# Minibinder variants against a Glomeraceae SPX domain-containing protein

The target was an SPX domain-containing protein from Glomeraceae, possibly a single domain of it.

Target sequence: MKFGKYLLENQVSEWSRQYVDYKKLKNRLRPLISQYREYSLVTTAAERSFFETLKDEVDKVELFYLELLDDLRTDFQSLILQSYRLQQHPSAAPTFHDLSQKLHILTKNLALVKTNYIALNKLAIKKVCKKHAKYAGGCGSSVEIENYRVTITKTIQEERAWWKKGKLIVTELLEEAKNFQWELCKMTIKHYHDMIP

Starting minibinder: MSKPAITIMLEVILTLAKQVDSDSPRIIRQMKERLKVIIEVLSKIKDHPKLQKIVKKLRKIRKSDDKKEIKKLFKEVIKIAEEVIAEL

Modelled complex:
Amino acid sequence: MKFGKYLLENQVSEWSRQYVDYKKLKNRLRPLISQYREYSLVTTAAERSFFETLKDEVDKVELFYLELLDDLRTDFQSLILQSYRLQQHPSAAPTFHDLSQKLHILTKNLALVKTNYIALNKLAIKKVCKKHAKYAGGCGSSVEIENYRVTITKTIQEERAWWKKGKLIVTELLEEAKNFQWELCKMTIKHYHDMIP
Amino acid sequence: MSKPAITIMLEVILTLAKQVDSDSPRIIRQMKERLKVIIEVLSKIKDHPKLQKIVKKLRKIRKSDDKKEIKKLFKEVIKIAEEVIAEL
């Protein structure tokens, strides 16, 4: 199966517009590959077109990663507060069962951010950059072009939290959520034990 | 005990099963301590044969130091727990 099809088929459907557009990036590589094959040269315009498109896609991924992680953190904090309120007022809604189900969904979504969203976007970027290097990055180029490539690569990868530390940050939050699953279990046991006449 | 409380405890068992592969003795000990609490509660539900089967296997897990045995027992517990959750 071609990687572009694999990427589309394995996306979390709710996030489908927020993944790297691999087809668009491959289309920007086409002029570079054609120039290299025919003339053993690439234009600065074609290089800029590819890397500017790549930066736009990386910007899109970073913005969604930060938004999604913030939403998940907010939801987690809300679940914690509701759990303690329910412990004080056991007849309130949502119930311990409702909160446990929401926490399970939150835990699943955190795992998907780590194992799917970050992983697939990194793989897509790595594959398209590998393809660029194979055909265009090795051709004769000026110091100006090489300095541009180094600067933009740094901006795309090294300065991005999701690329550098995203897996660690999500893993830490996931472990906190799993530990709270146990805390909620203890609250539930105590609540139902106290209801026995 | 209510069906929601049983479901929550069984779901925690599924989460604890994933800790079996840890190299940290502290994590394994914590997992076994949490299982002890669950065993004490579930063992009181004597009129539910599948839950008592889970309890028996969880007690064996707590007493074992053999990771292969623990993994095998957890696979059996997971299967029964999923059946109980589906019936609830």
């Amino acid at each position: 199966m071609k990687f572009g099809k694999y990427l589309l088929e394995n996306q979390v459907s709710e996030w489908s517009r927020q993944y790297v557009d691999y087809k668009k990036l491959k289309n920007r590589l086409r002029p570079l590959i054609s120039q290299y094959r025919e003339y053993s040269l690439v234009t600065t315009a074609a290089e800029r077109s590819f890397f500017e498109t790549l930066k736009d896609e990386v910007d899109k991924v970073e913005l969604f990663y930060l938004e999604l992680l913030d939403d998940l953190r907010t939801d987690f904090q809300s679940l914690i507060l509701q759990s303690y309120r329910l412990q004080q007022h056991p007849s309130a809604a949502p119930t311990f069962h409702d909160l446990s189900q929401k926490l399970h969904i939150l835990t699943k979504n955190l795992a998907l951010v780590k194992t799917n969203y970050i992983a697939l976007n990194k793989l897509a970027i790595k594959k398209v950059c590998k393809k660029h290097a194979k055909y265009a990055g090795g051709c004769g180029s000026s110091v100006e072009i090489e300095n541009y490539r180094v600067t933009i690569t740094k901006t795309i990868q090294e300065e991005r939290a999701w690329w550098k530390k995203g897996k660690l940050i999500v893993t830490e939050l996931l472990e906190e959520a799993k530990n709270f699953q146990w805390e909620l279990c203890k609250m539930t046991i105590k609540h139902y034990h106290d209801m026995i006449p | 005990m209510s069906k929601p409380a049983i479901t929550i405890m069984l779901e925690v068992i599924l989460t604890l099963a994933k800790q079996v592969d840890s190299d940290s003795p502290r994590i394994i000990r914590q997992m076994k301590e949490r299982l002890k609490v669950i065993i004490e509660v579930l063992s009181k539900i004597k009129d539910h044969p599948k839950l008592q089967k889970i309890v028996k296997k969880l007690r064996k897990i707590r007493k074992s130091d053999d990771k292969k045995e623990i993994k095998k027992l957890f696979k059996e517990v997971i299967k029964i727990a999923e059946e109980v959750i589906a019936e609830l």

All structures and binding changes here were predicted by computation, not measured.

## Step 1: Ile8→Gln/Arg34→Asn

In a word, the prediction for Ile8→Gln/Arg34→Asn was worse. Ile8, on binder helix 1, had rested against target Phe96, Ser100, Cys185 and Thr188, and Arg34, on helix 2, against target Trp182. The variant could not be placed reliably, and this step could not separate the two mutations. The starting design remained the baseline.

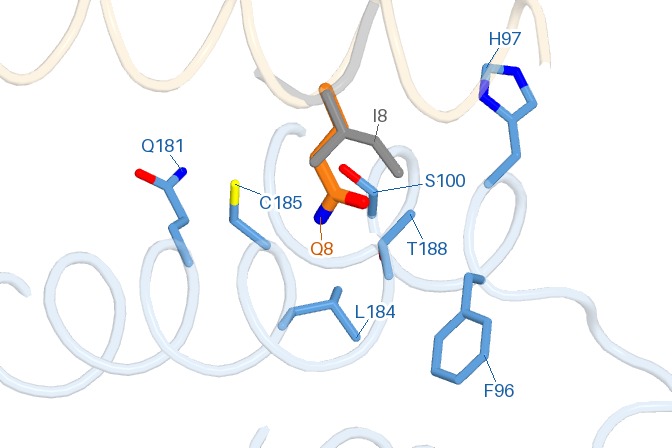
Ile8→Gln overlaid on the earlier pose (old side chain gray, new orange), with target residues including Phe96, Cys185 and Thr188 in blue. In every panel, a dashed line is a polar contact in that particular model; a bond that most other predictions lack is treated as absent in the text.

## Step 2: Ile8→Ala

With Ile8→Ala, the binder's predicted affinity held about steady. Alanine kept target Cys185 and Thr188 but no longer reached Phe96 or Ser100, and several other contacts rearranged. A small nonpolar side chain apparently sufficed here, but the baseline kept isoleucine.

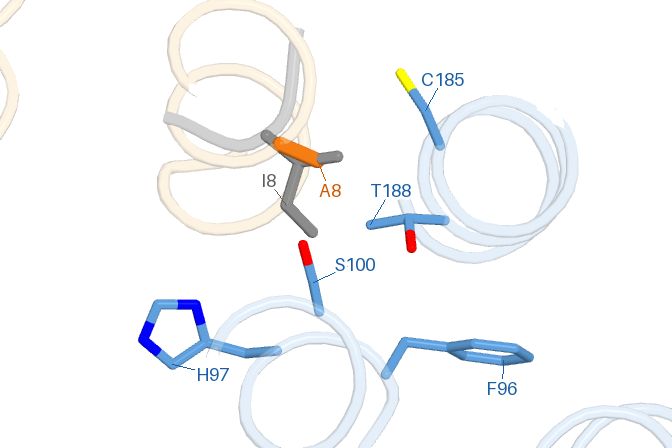
Ile8→Ala beside target Phe96, Ser100, Cys185 and Thr188.

## Step 3: Ile8→Tyr

The predicted outcome for Ile8→Tyr was essentially no change in affinity. The binder shifted, setting the ring against target Cys185, Thr188, Ile189 and Tyr192, while binder Ser2, Pro4 and Val12 each lost a contact. The new packing may have offset those losses. Tyrosine was not kept.

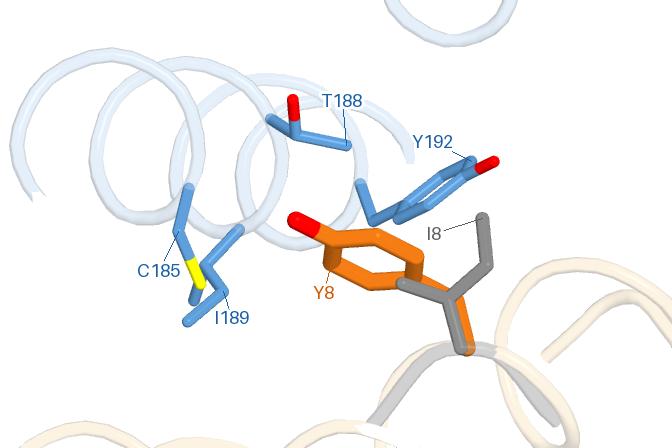
Ile8→Tyr with target Cys185, Thr188, Ile189 and Tyr192, the old binder overlaid on the new pose.

## Step 4: Ile45→Phe

The binder bearing Ile45→Phe underperformed the baseline in the prediction and was dropped. This loop residue had made no consistent contact with the target, and the variant's placement was uncertain, so the contacts did not explain the loss.

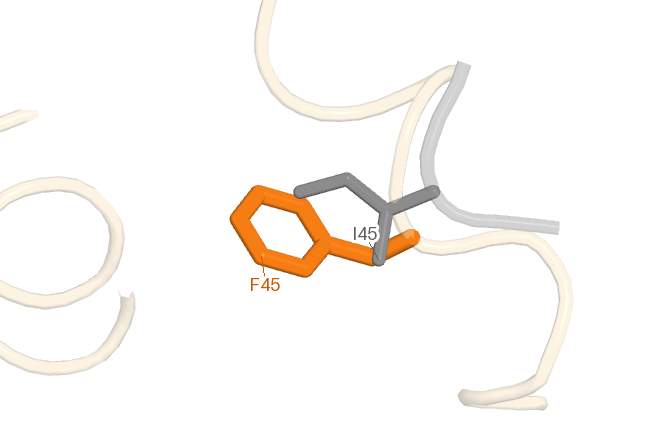
Ile45→Phe, with no target residue near enough to draw.

## Step 5: Pro4→Val/Ile38→Ser

Against the baseline, Pro4→Val/Ile38→Ser was predicted to give a poorer binder. Pro4 on binder helix 1 had touched target His97, and Ile38 on helix 2 had lain against target Trp182. No dependable pose emerged. Serine would probably cover the tryptophan poorly, but either mutation could have been responsible, and neither was kept.

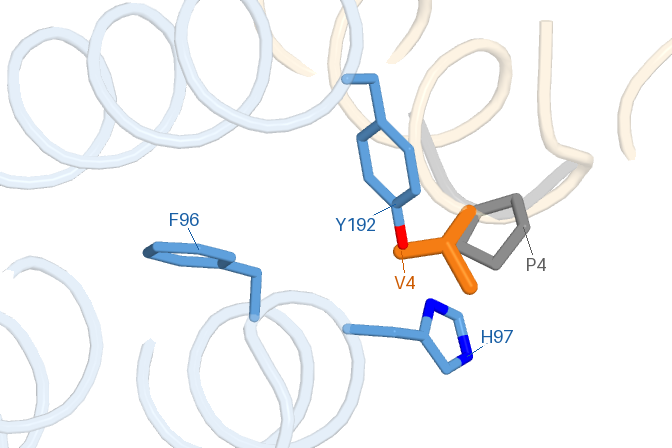
Pro4→Val overlaid on the earlier pose, near target Phe96, His97 and Tyr192.

## Step 6: Ile8→Gln

Taken alone, Ile8→Gln earned a one-word prediction: worse. The model again settled on no clear binding position, showing that this half of step 1 was harmful by itself. Since alanine and tyrosine were tolerated, the likelier problem was polarity than size, with an amide poorly suited to the surface around target Phe96 and Cys185. The baseline stood.

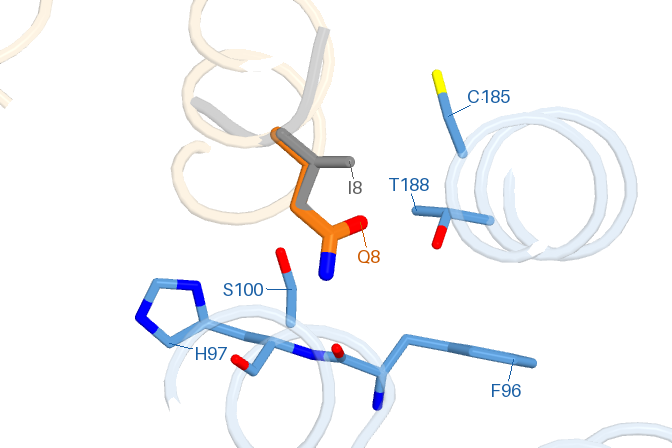
Ile8→Gln overlaid on the earlier pose, among target Phe96, Ser100, Cys185 and Thr188.

## Step 7: Ala5→Val

When the binder carried Ala5→Val, its predicted affinity fell. Ala5 on helix 1 had sat against target Tyr192, where a branched side chain may not fit, although the variant's pose was too uncertain to confirm this. Alanine stayed.

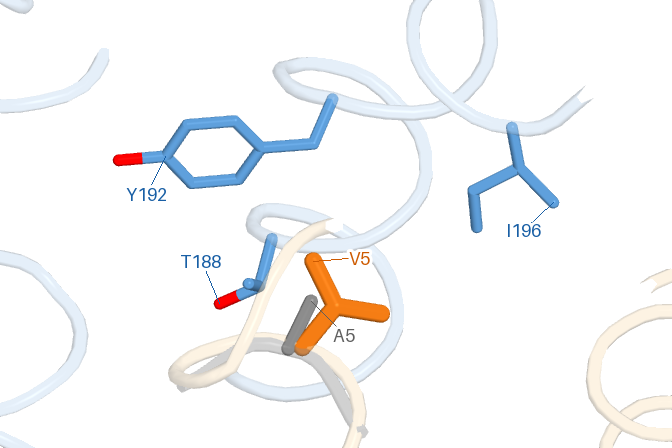
Ala5→Val near target Thr188, Tyr192 and Ile196.

## Step 8: Lys18→Gln

For Lys18→Gln, the predicted outcome was a gain of affinity. The lysine on binder helix 1 had lacked a stable partner, whereas glutamine hydrogen-bonded to target Lys178. Removing a positive charge near that target lysine may also have eased repulsion. This variant became the baseline.

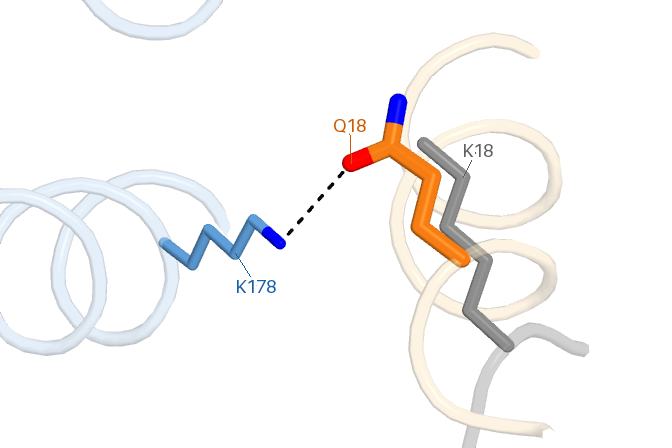
Lys18→Gln with target Lys178.

## Step 9: Val41→Arg/Lys44→Phe

The binder with Val41→Arg/Lys44→Phe fell short of the baseline in the model. On helix 2, arginine met target Ile189 as valine had. Binder Lys44 had only grazed target Ile196 and Pro197, and phenylalanine found no lasting contact. A charge against nonpolar Ile189 was a plausible cost, but was not tested alone. Both were dropped.

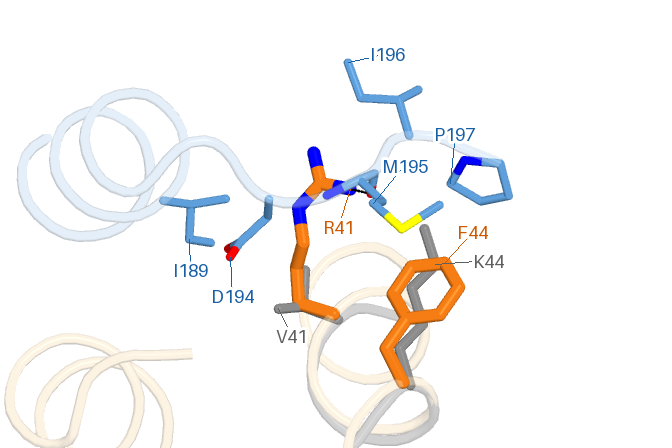
Val41→Arg/Lys44→Phe near target Ile189, Ile196 and Pro197.

## Step 10: Ser2→Arg/Ala5→Arg

Ser2→Arg/Ala5→Arg was predicted to leave a far poorer binder than the baseline. Both small helix 1 residues had nestled against target Tyr192, and the variant had no trustworthy placement. Two long, charged side chains probably crowded this close approach. Neither was kept.

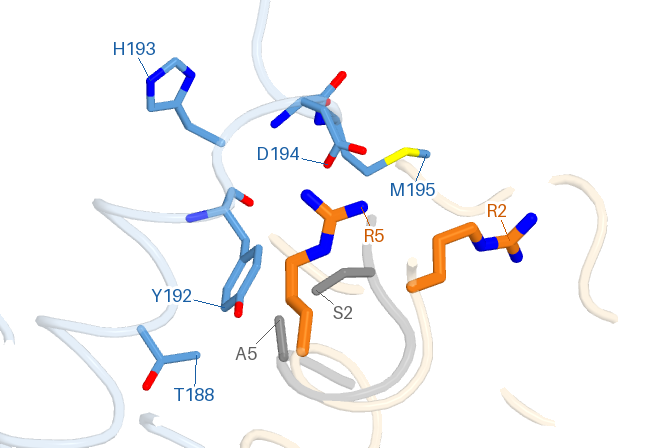
Ser2→Arg/Ala5→Arg overlaid on the earlier pose, near target Thr188, Tyr192 and His193.

## Step 11: Thr15→Phe

Put briefly, the prediction for Thr15→Phe was far worse. Thr15 on binder helix 1 had touched target Lys178 and Gln181 and hydrogen-bonded to the latter. Phenylalanine retained only the Lys178 contact, suggesting that the site suited a compact hydroxyl group much more than a bulky ring. Threonine stayed.

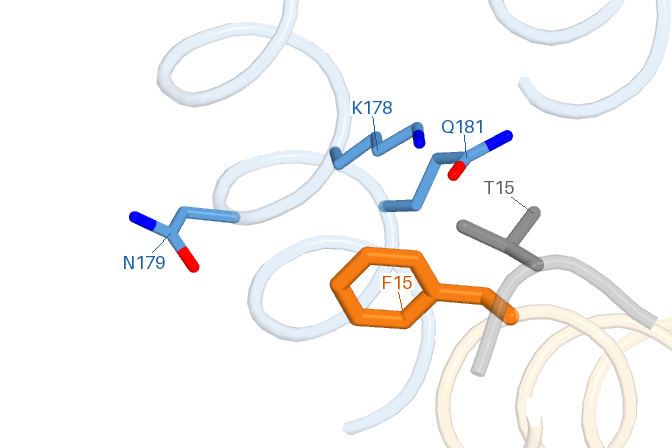
Thr15→Phe with target Lys178, Asn179 and Gln181.

## Step 12: Thr15→Glu/Ile45→Thr

With Thr15→Glu/Ile45→Thr in place, modelled affinity fell. Glutamate formed a salt bridge with target Lys178 but gave up target Gln181. Binder Gln18 lost its bond to Lys178, and binder Thr7 its contact with target His97. In the binder's loop, residue 45 stopped brushing target Met195. The salt bridge apparently did not repay these losses, though the two mutations' shares were unknown. The baseline was unchanged.

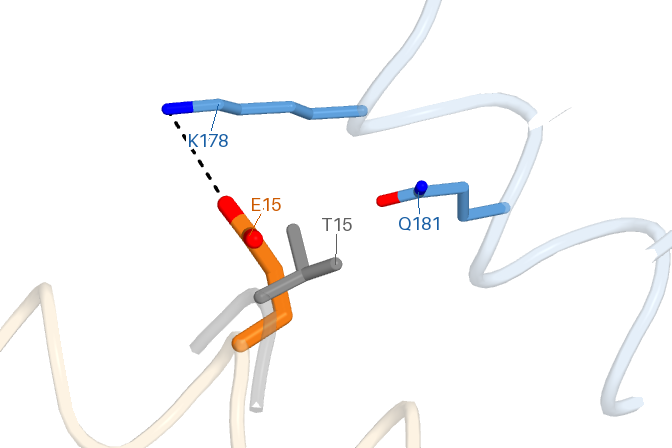
Thr15→Glu with target Lys178 and Gln181.

## Step 13: Met1→Trp/Ala5→His

The predicted outcome for Met1→Trp/Ala5→His was a loss of affinity. At the binder's N-terminus, tryptophan traded target Met195 for Ile189 and Tyr192, with a backbone hydrogen bond to the latter. Histidine kept Tyr192 and added target Thr188. However, binder Ser2 lost Tyr192 and binder Met9 lost Ile189, so the larger residues may have displaced useful packing. The pair was set aside.

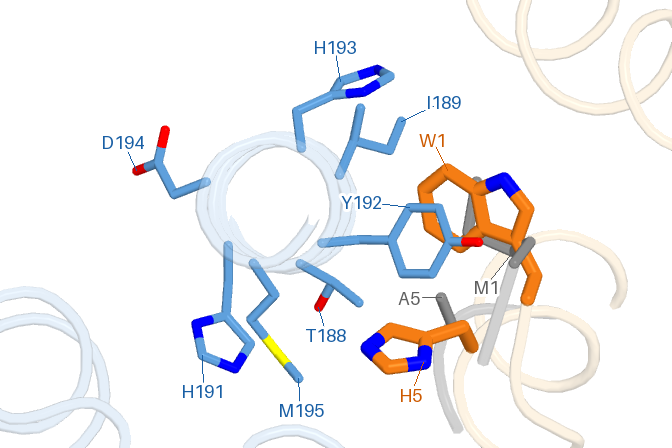
Met1→Trp/Ala5→His near target Thr188, Ile189, Tyr192 and Met195.

## Step 14: Glu11→Phe

The binder bearing Glu11→Phe far outperformed the baseline in the prediction. Glu11 on helix 1 had hydrogen-bonded to target Ser100, while phenylalanine lay across Ser100, Gln101 and His104. Binder Leu14 and Thr15 also gained contacts with His104, binder Pro4 moved from target His97 to Phe96, and binder Gln18 lost its bond to target Lys178. Although the patch was polar, covering it with a flat ring was apparently worth more than the lost hydrogen bonds. This variant became the baseline.

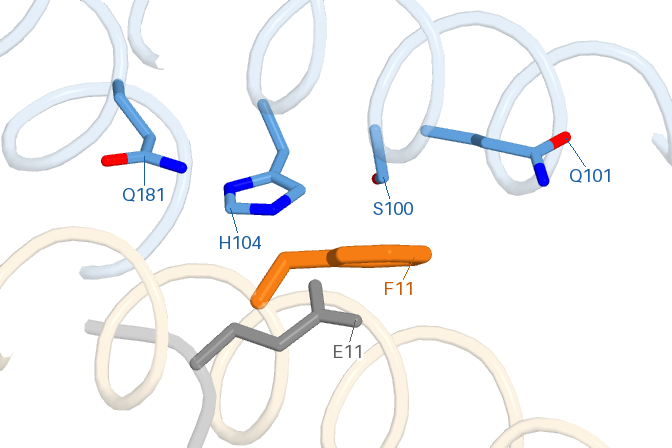
Glu11→Phe with target Ser100, Gln101, His104 and Gln181.

## Step 15: Met1→Ser/Gln19→Asp

Against the baseline, Met1→Ser/Gln19→Asp was predicted to give a better binder. Binder residue 1 only skimmed target Tyr192 before and after. On helix 1, aspartate turned Gln19's simple contact with target Lys178 into a salt bridge, while binder Ile8 lost target Ser100. The charge pair was the likelier cause, though it was not isolated. Both mutations entered the baseline.

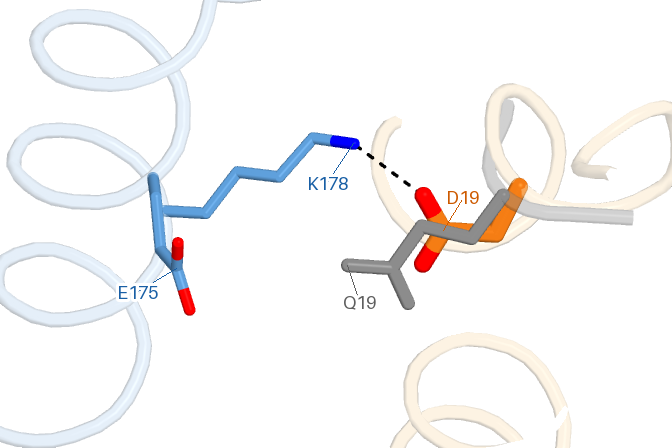
Gln19→Asp with target Glu175 and Lys178.

## Step 16: Ile8→Asp

In a word, Ile8→Asp was predicted to be worse. Isoleucine had packed against target Phe96, Leu184, Cys185 and Thr188. Aspartate hydrogen-bonded to target His97, Ser100 and Thr188 but abandoned the nonpolar partners. Among other shifts, binder Gln18 regained target Lys178, and binder Thr15 lost its bonds to target His104 and Thr107. The new bonds probably could not pay for burying a charge, and isoleucine stayed.

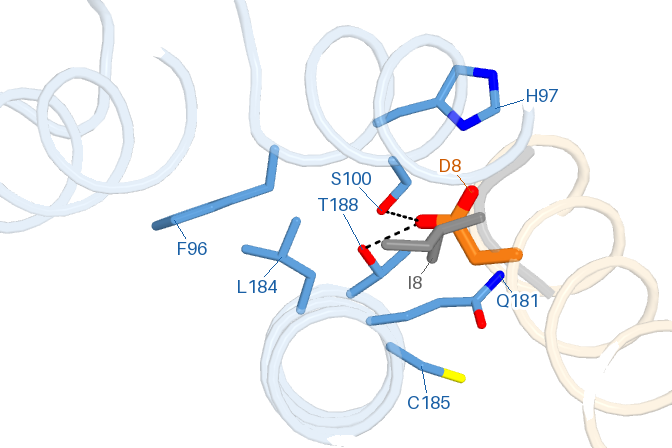
Ile8→Asp among target Phe96, His97, Ser100, Leu184, Cys185 and Thr188.

## Lys18→Gln/Glu11→Phe/Met1→Ser/Gln19→Asp

The best design came from step 15. It ranked far above the start, and its interface was predicted with confidence.

Final sequence: SSKPAITIMLFVILTLAQDVDSDSPRIIRQMKERLKVIIEVLSKIKDHPKLQKIVKKLRKIRKSDDKKEIKKLFKEVIKIAEEVIAEL

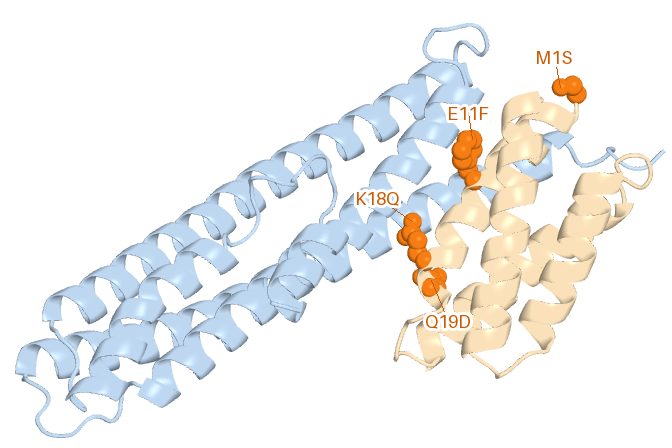
The final complex, with the target pale blue, the binder pale orange and side chains that differ from the start as orange spheres.

The predictions favored an interface carried mainly by binder helix 1. Position 11 did best with an aromatic ring over target Ser100, Gln101 and His104. Position 8 accepted isoleucine, alanine or tyrosine against target Cys185 and Thr188, and small residues at 2 and 5 suited target Tyr192. Further along, the preference turned polar: binder Thr15 bonded to target His104, Thr107 and Gln181, neutral Gln18 to target Thr107, and Asp19 paired with target Lys178.

The best design also kept binder Val12, Arg34, Val37 and Ile38 around target Trp182, binder Met9 and Val41 on target Ile189, and binder Arg26 opposite target Glu175, though none was mutated alone.

The predictions disfavored glutamine or aspartate at binder position 8, added bulk at 5, and phenylalanine at 15 or 45. New hydrogen bonds or salt bridges were no guarantee of improvement when they displaced existing contacts.